# Mutating a nanobody against trigger factor

The target is trigger factor from Neisseriaceae, possibly a single domain of it.

Target sequence: MNKPWAFNDLHGFKDFVVFVQLCAPNNFPVYEDEPPEYRWTFEKAFHDLRLGLDMAVEEKGAKPVFEQCKQLVDKAYQHYEAGEEDEGWYTLEEVHKLLKKVRTQ

Starting nanobody, numbered sequentially along its chain: QGQLVESGGGLVQPGGSLRLSCADAGSFFFMYAIAWYRQAPGKERELVARITPTGYIKYADFVKGRFTISRDNAKSTLYLQMNSLKPEDTAMYYCAREFKNKDIDYTYWGQGTRVTVSA

Predicted complex (target, then binder):
């Protein structure tokens, strides 16, 4: 199943965006004895960001804000790939701000 | 810093059971590794069990299947089910919230809950 590792609803997904801001592109946490298949990579983190937006659509229905966030996630990905870490961070901050406007109950 | 609160400690006879809880009132609970440590008088604090954000679990060798760690992210709560308790399990038990990458080595400790195993 394609499930995000760290969240199962929009509330948790909003926090996951901040986690990616803290760790992208190459500074995801590593814990003692944790096997590689349990570790986030840049690609896995962005995969989970996109899954999180799909979950948000399932939870709240299709909304323009979620399409805008999908475009911003892709833009942030491109910034990080280009070595533009500050720009990637600010782009994800916009995603987080937009998601905070969506009620979670 | 009172955001991790352990409970469930107490006095129990050998062979008995206790369930420890750790409630995290802070943000981002499910983004951290969460762990139980213990410290007996005169000894160093030692890991009992850790569950990582992705669900990987490590137990200390002395646990030998007697303890089970679990987390409930919806309630921001970590649990330790302790069965077949022995006198050598007597210690202060601490919950810890951990995050480690290249730039950050963060550990935040709870106040502890006492476990005494005595006839």
């Amino acid at each position: 199943m394609n499930k995000p590792w760290a969240f199962n609803d929009l509330h948790g997904f909003k926090d996951f965006v901040v986690f990616v801001q803290l760790c992208a592109p190459n500074n995801f946490p590593v814990y003692e004895d944790e096997p590689p298949e349990y570790r986030w990579t840049f690609e896995k983190a962005f995969h989970d960001l996109r899954l999180g937006l799909d979950m948000a659509v399932e939870e709240k229905g299709a909304k323009p804000v979620f399409e805008q966030c999908k475009q911003l996630v892709d833009k942030a990905y491109q910034h990080y790939e280009a070595g533009e870490e500050d720009e990637g961070w600010y782009t994800l901050e916009e995603v987080h701000k937009l998601l905070k406007k969506v009620r979670t109950q | 810093q009172g955001q991790l609160v352990e409970s469930g400690g107490g006095l129990v006879q050998p062979g008995g059971s206790l369930r420890l809880s750790c409630a995290d009132a802070g943000s981002f609970f499910f983004m951290y590794a969460i762990a139980w440590y213990r410290q007996a008088p005169g000894k160093e604090r030692e890991l009992v069990a850790r569950i990582t954000p992705t669900g990987y679990i490590k137990y200390a060798d002395f646990v030998k299947g007697r303890f089970t760690i679990s987390r409930d992210n919806a309630k921001s709560t970590l649990y330790l089910q302790m069965n077949s308790l022995k006198p050598e399990d007597t210690a202060m038990y601490y919950c810890a919230r951990e995050f480690k990458n290249k730039d950050i080595d963060y550990t935040y400790w709870g106040q502890g809950t006492r476990v005494t195993v005595s006839a």

All structures and binding effects described here are computed predictions, and none has been measured.

## Mutant 1

Q: Binder Tyr32 grazes target Tyr31, while binder Tyr56 lies against target Asp33, Glu34, Pro35 and Tyr38 and hydrogen-bonds to Asp33's backbone. Do Y32R and Y56L improve predicted binding, or are they a liability?

A: They are a large predicted liability, so the starting design remains the running best. Arg32 stays marginal, and Leu56 reaches only target Glu34. Leucine probably cannot cover this loop as a broad ring does, though Y32R may share the blame.

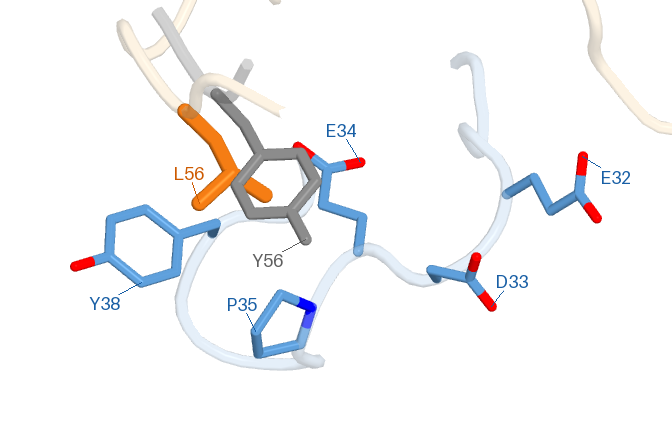
Y56L beside target Glu32 to Pro35 and Tyr38, with the old side chain gray, the new one orange and target residues blue. Dashes in these pictures mark polar contacts in a single prediction; a bond that most other predictions lack is treated as absent in the text.

## Mutant 2

Q: Binder Pro53 touches target Tyr31. Binder Thr54 meets target Trp5, Tyr38 and Trp40, hydrogen-bonding to Glu34 and Tyr38's backbone. Is binding diminished by P53M with T54V?

A: No, predicted binding is enhanced, and both mutations carry forward. Met53 reaches target Ala6, Phe16, Phe19 and Trp40, while Val54 keeps threonine's aromatic neighbours. Burying more nonpolar surface seems to outweigh the lost hydrogen bonds.

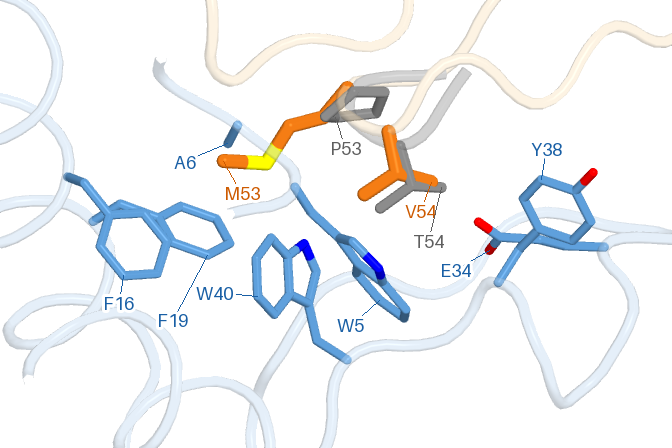
P53M and T54V among target Trp5, Ala6, Phe16, Phe19, Glu34, Tyr38 and Trp40.

## Mutant 3

Q: Binder Met53 occupies that hydrophobic cluster, and binder Asp103 hydrogen-bonds to target Asn27. What impact do M53P and D103R have on binding strength?

A: Predicted strength decreases sharply. Pro53 falls back to target Tyr31, Arg103 only brushes target Asn27, and binder Lys102 loses its hydrogen bonds. Vacating the cluster is a likely cost, alongside the loosened CDR3 loop.

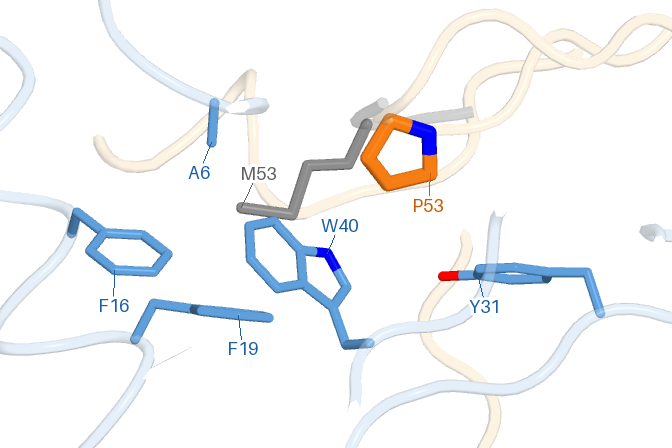
M53P with target Ala6, Phe16, Phe19, Tyr31 and Trp40.

## Mutant 4

Q: Binder Val54 rests against target Trp5, Tyr38 and Trp40, and binder Lys100 pairs backbones with target Val30. Where does V54Y with K100R stand relative to the running best?

A: Behind it in predicted binding. Arg100 preserves the pairing and Tyr54 adds target Arg39 and Lys44, but binder Met53 loses target Phe16. The bulky ring may shift its neighbours, trading hydrophobic packing for contact with charged side chains.

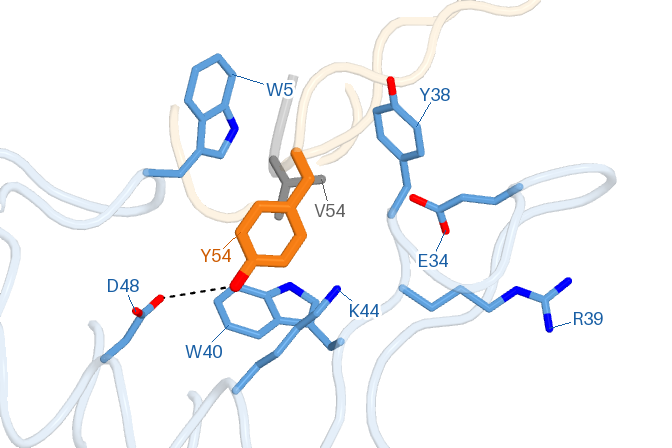
V54Y near target Trp5, Tyr38, Arg39, Trp40 and Lys44.

## Mutant 5

Q: Binder Asn101 and Lys102 both touch and hydrogen-bond to target Asn27, and Lys102 also bonds to target Asn26's backbone. Do N101I and K102R improve binding, or are they a liability?

A: They are a predicted liability. Both new residues still touch target Asn27, and Arg102 hydrogen-bonds to it, but the bonds to the target backbone disappear, as does binder Asp103's bond. Isoleucine's side chain cannot donate a hydrogen bond, which may be part of the cost.

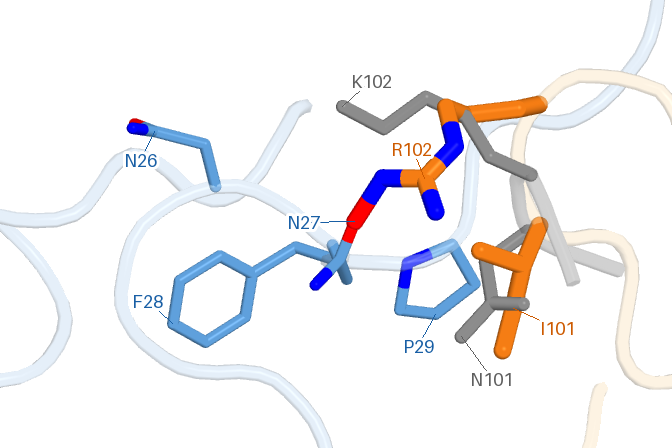
N101I and K102R beside target Asn26, Asn27, Phe28 and Pro29.

## Mutant 6

Q: Binder Phe30 leans on Asp15, Phe16 and Phe19 in a target helix, and binder Asp103 bonds to target Asn27. Is binding diminished by F30E with D103A?

A: No, predicted binding is about the same, and the running best stays. Glu30 sits near the like charge of target Asp15, and Ala103 loses the hydrogen bond. Both look unfavorable, but new contacts from binder Met31 to target Asp15 and Phe16 may compensate.

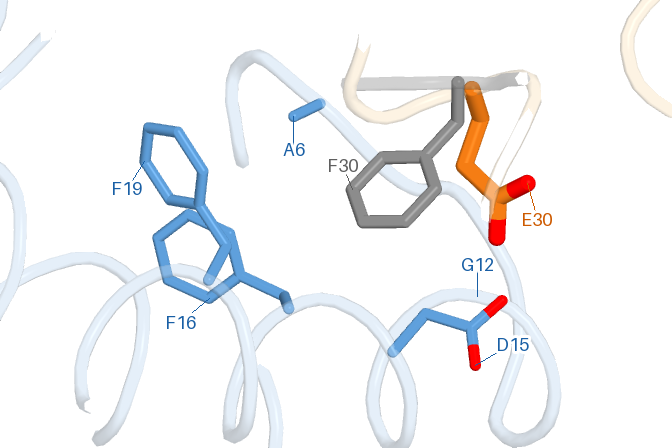
F30E with target Ala6, Gly12, Asp15, Phe16 and Phe19.

## Mutant 7

Q: Binder Phe28 rests on target Val18, and binder Asp103 bonds to target Asn27. How do F28H and D103G affect binding strength?

A: Computed strength decreases. His28 only skims target Asp15 and Val18, Gly103 has no lasting contact, and binder Lys102 loses its hydrogen bonds. The more polar histidine may suit valine poorly, and glycine may make CDR3 too flexible.

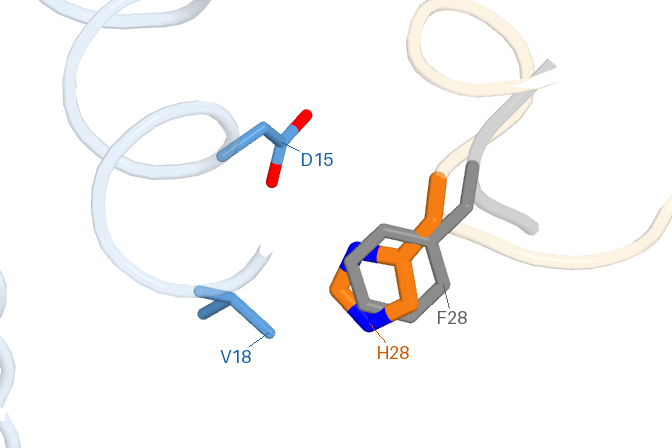
F28H beside target Asp15 and Val18.

## Mutant 8

Q: Binder Phe30 contacts target Asp15, Phe16 and Phe19, while binder Phe99 contacts target Leu22 and Pro29. Where does F30Y with F99M stand against the running best?

A: Far behind in predicted binding. Tyr30 makes no stable contact, and Met99 merely grazes target Tyr31. A flexible methionine may be a poor substitute for the flat ring at 99, although this pair alone cannot separate the two losses.

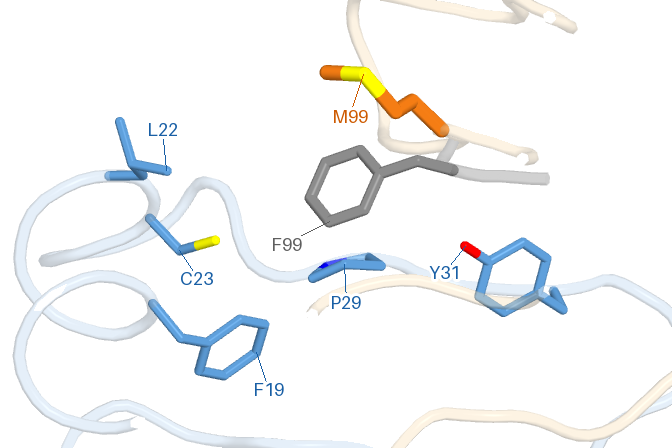
F99M among target Phe19, Leu22, Cys23, Pro29 and Tyr31.

## Mutant 9

Q: Binder Phe30 lies on the target helix, and binder Lys102 bonds to target Asn26 and Asn27. Does F30Y with K102L improve binding, or is it a liability?

A: Neither; it is predicted to be roughly neutral and is not kept. Tyr30 now meets target Phe7 and Gly12, and Leu102 retains the bond from its backbone to target Asn27. Since F30Y is tolerated here, F99M probably drove the previous decline.

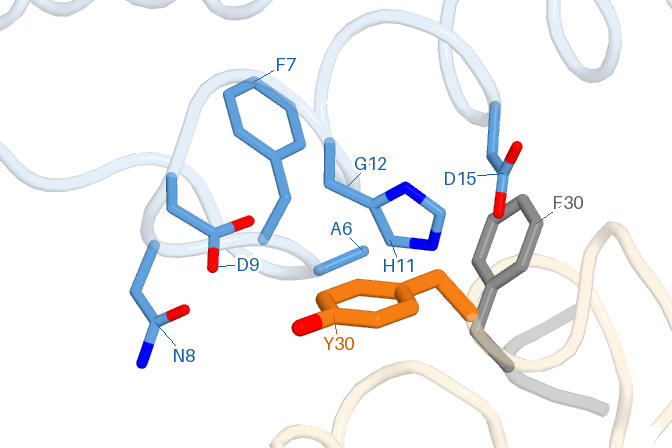
F30Y near target Ala6, Phe7, Gly12 and Asp15.

## Mutant 10

Q: Binder Phe30 touches target Asp15, Phe16 and Phe19, and binder Asn101 bonds to target Asn27's backbone. Is binding diminished by F30M with N101Q?

A: No, modelled binding is enhanced, making this the running best. Met30 fits against target Ala6, Asp15 and Phe16, while Gln101 bonds to the backbones of both target Leu22 and Asn27. Glutamine's extra length plausibly lets it bridge helix and loop, but either mutation could supply the gain.

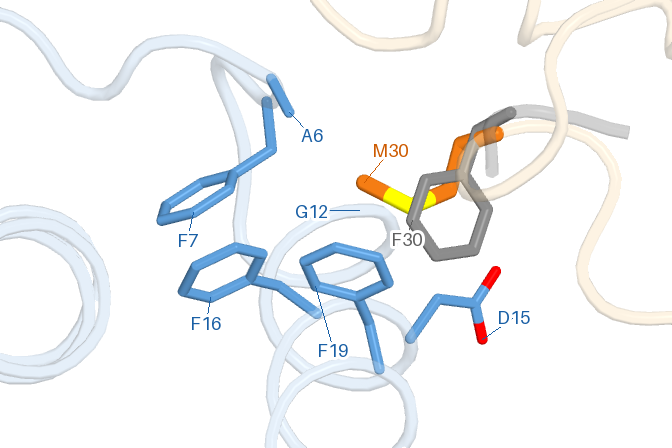
F30M with target Ala6, Phe7, Gly12, Asp15, Phe16 and Phe19.

## Mutant 11

Q: Binder Met31 touches target Phe19 and Leu22, whereas binder Ile34 has no consistent target contact. What impact do M31I and I34M have on binding strength?

A: Predicted strength increases, and both join the running best. Ile31 keeps target Phe19, binder Phe99 picks up target Leu22, and Met34 stays off the interface. Compact isoleucine may leave Phe99 room to settle, or Met34 may adjust the nanobody's core; the contacts do not decide.

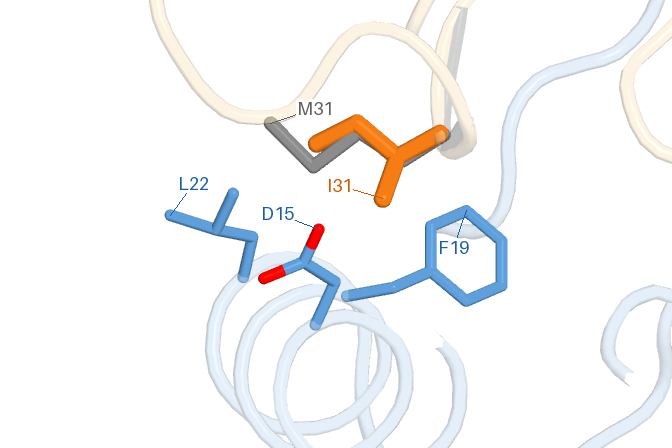
M31I beside target Asp15, Phe19 and Leu22.

## Mutant 12

Q: Binder Phe99 nestles among target Phe19, Leu22, Cys23 and Pro29, and binder Lys100's backbone bonds to target Val30 and Tyr31. Where does F99Y with K100V stand relative to the running best?

A: Far behind, by prediction. Tyr99 retains only target Pro29, and Val100 touches target Tyr31 without those bonds. The added hydroxyl probably fits badly in a nonpolar pocket, and branched valine may disturb the backbone pairing.

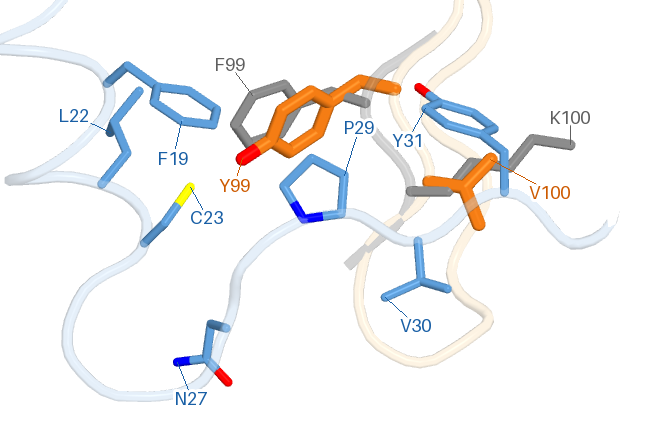
F99Y and K100V with target Phe19, Leu22, Cys23, Pro29, Val30 and Tyr31.

## Mutant 13

Q: Binder Ile31 sits on target Phe19, and binder Lys102's backbone bonds to target Asn27. Do I31Y and K102Q improve binding, or are they a liability?

A: They are a major predicted liability. The new tyrosine keeps target Phe19 and bonds to Asp15's backbone, while Gln102 bonds to target Asn26's backbone. However, binder Met30 loses target Phe16 and binder Phe99 loses target Leu22, suggesting that the large ring crowds its neighbours.

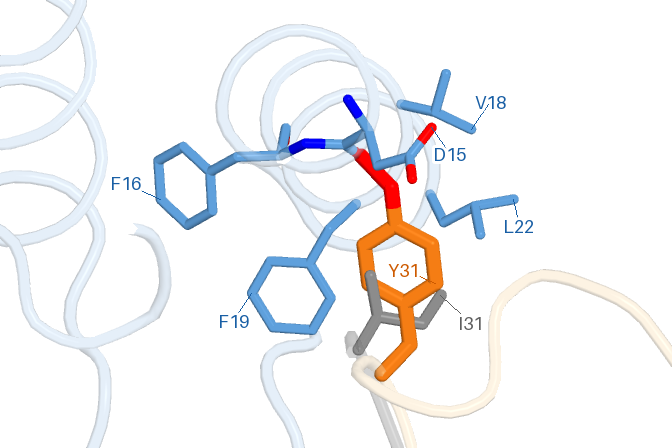
I31Y against target Asp15, Phe16, Val18, Phe19 and Leu22.

## Mutant 14

Q: Binder Met53 contacts target Ala6, Phe16, Phe19 and Trp40, and binder Gln101 bridges target Leu22 and Asn27. Is binding diminished by M53P with Q101N?

A: Yes, predicted binding is greatly diminished. Pro53 scarcely reaches target Trp5 and Tyr31, and Asn101 misses target Leu22. Both mutants that restore proline fare badly, which points to Met53 as an anchor, though neither changes it alone.

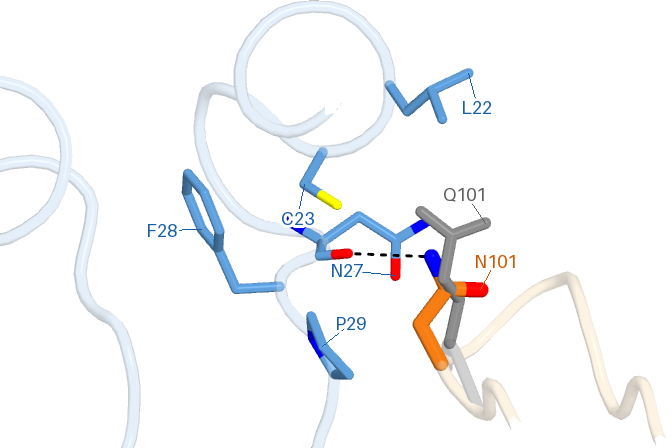
Q101N near target Leu22, Cys23, Asn27, Phe28 and Pro29.

## Mutant 15

Q: Binder Phe28 covers target Asp15 and Val18, and binder Ala33 abuts target Tyr31. What do F28A and A33Y do to binding strength?

A: Computed strength drops steeply. Ala28 loses target Val18. Tyr33 adds target Pro29 and a hydrogen bond to Glu34, but binder Lys58 loses its salt bridge to target Asp33, and binder Glu98 its bond to target Tyr31. Lost helix packing and crowding at 33 could both contribute.

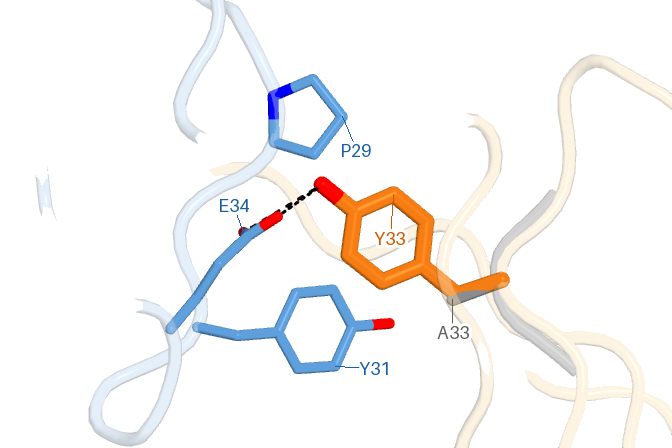
A33Y beside target Pro29, Tyr31 and Glu34.

## Mutant 16

Q: Binder Arg50 touches target Tyr31, and binder Tyr56 lies along target Glu34, Pro35 and Tyr38. Where does R50N with Y56E stand against the running best?

A: Far behind in predicted binding. No reliable bound arrangement emerges, so the new contacts are unknown. Removing a positive charge and adding a negative one near target Glu32, Asp33 and Glu34 plausibly causes repulsion.

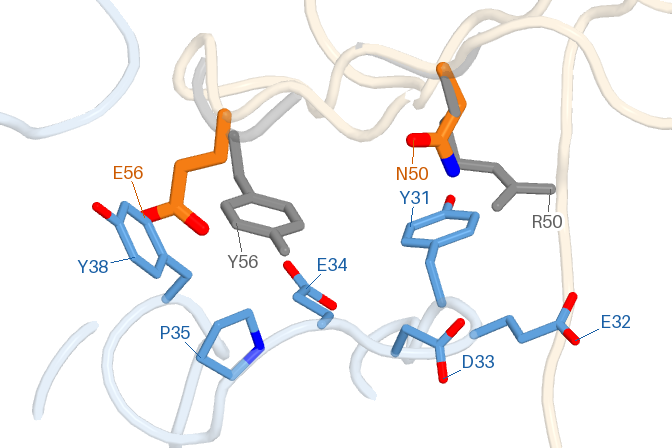
R50N and Y56E laid onto the earlier design's pose, with target Tyr31 to Pro35 and Tyr38.

## Mutant 17

Q: Binder Tyr56 covers target Glu34, Pro35 and Tyr38, while binder Lys100 bonds to target Val30 and Tyr31. Do Y56G and K100D improve binding, or are they a liability?

A: They are a severe predicted liability. Gly56 loses hold of the target, and Asp100 only skims target Pro29, Val30 and Tyr31. Glycine offers no side chain to pack, and aspartate is probably unwelcome near the acidic loop.

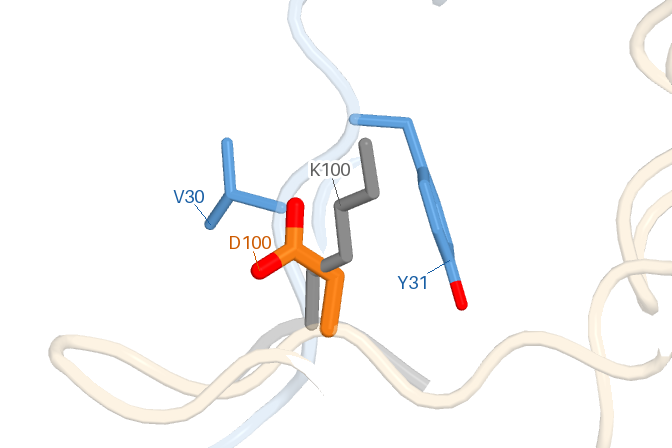
K100D beside target Val30 and Tyr31.

## Mutant 18

Q: Binder Phe28 meets target Asp15 and Val18, and binder Phe99 meets target Phe19, Leu22, Cys23 and Pro29. Is binding diminished by F28Q with F99P?

A: Yes, modelled binding is much diminished. Gln28 keeps only target Asp15. Pro99 makes a backbone bond to target Tyr31 but vacates the pocket, and binder Lys100 no longer pairs with target Val30. Losing both rings likely hurts, and proline may also distort CDR3.

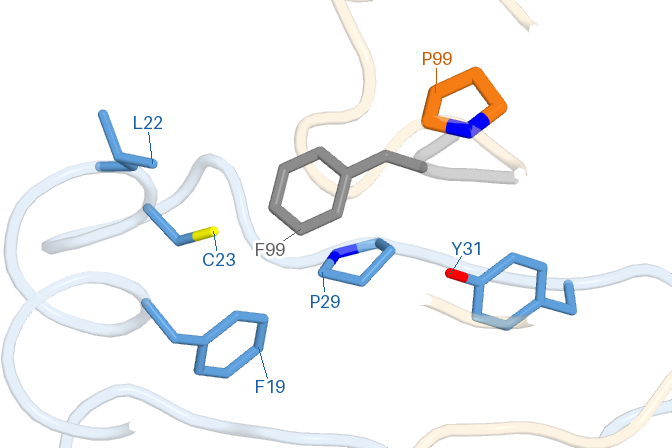
F99P among target Phe19, Leu22, Cys23, Pro29 and Tyr31.

## The final design and what the target wants

The overall best is mutant 11, which carries F30M, M31I, I34M, P53M, T54V and N101Q. It is predicted to bind far better than the start, with a confidently modelled interface.

Final sequence: QGQLVESGGGLVQPGGSLRLSCADAGSFFMIYAMAWYRQAPGKERELVARITMVGYIKYADFVKGRFTISRDNAKSTLYLQMNSLKPEDTAMYYCAREFKQKDIDYTYWGQGTRVTVSA

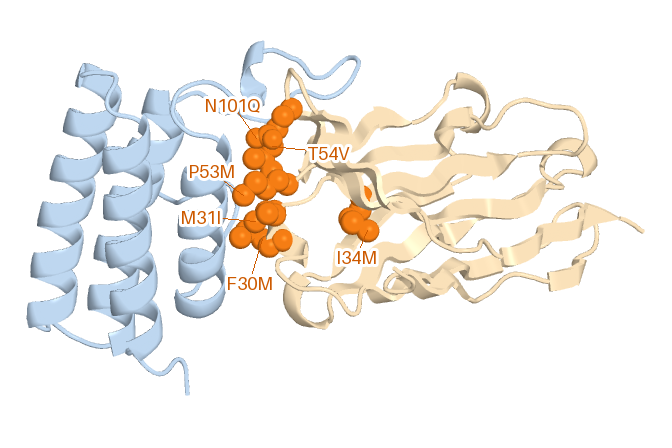
The final complex, with the target pale blue, the binder pale orange and side chains that differ from the start as orange spheres.

Because mutations came in pairs, preferences at single positions are inferences. The predictions favor well-fitted hydrophobic side chains around target Phe16, Phe19, Leu22 and Trp40: a long methionine at binder position 53, phenylalanine at 99, and compact isoleucine and valine at 31 and 54. Binder Phe28 covers target Val18, while binder position 30, methionine in the best design, appears more forgiving.

Along the target's loop, they favor a binder with small Ala33, aromatic Tyr56, Gln101 reaching the target backbone, and Lys100 pairing with target Val30. Binder Arg50 and Lys58 supply positive charge near the acidic stretch.

The predictions argue against proline at binder position 53, replacing the rings at 28, 56 or 99, bulky tyrosine at 31, 33 or 54, and negative charge at 56 or 100. They favor new contacts that fit in without displacing the packing around them.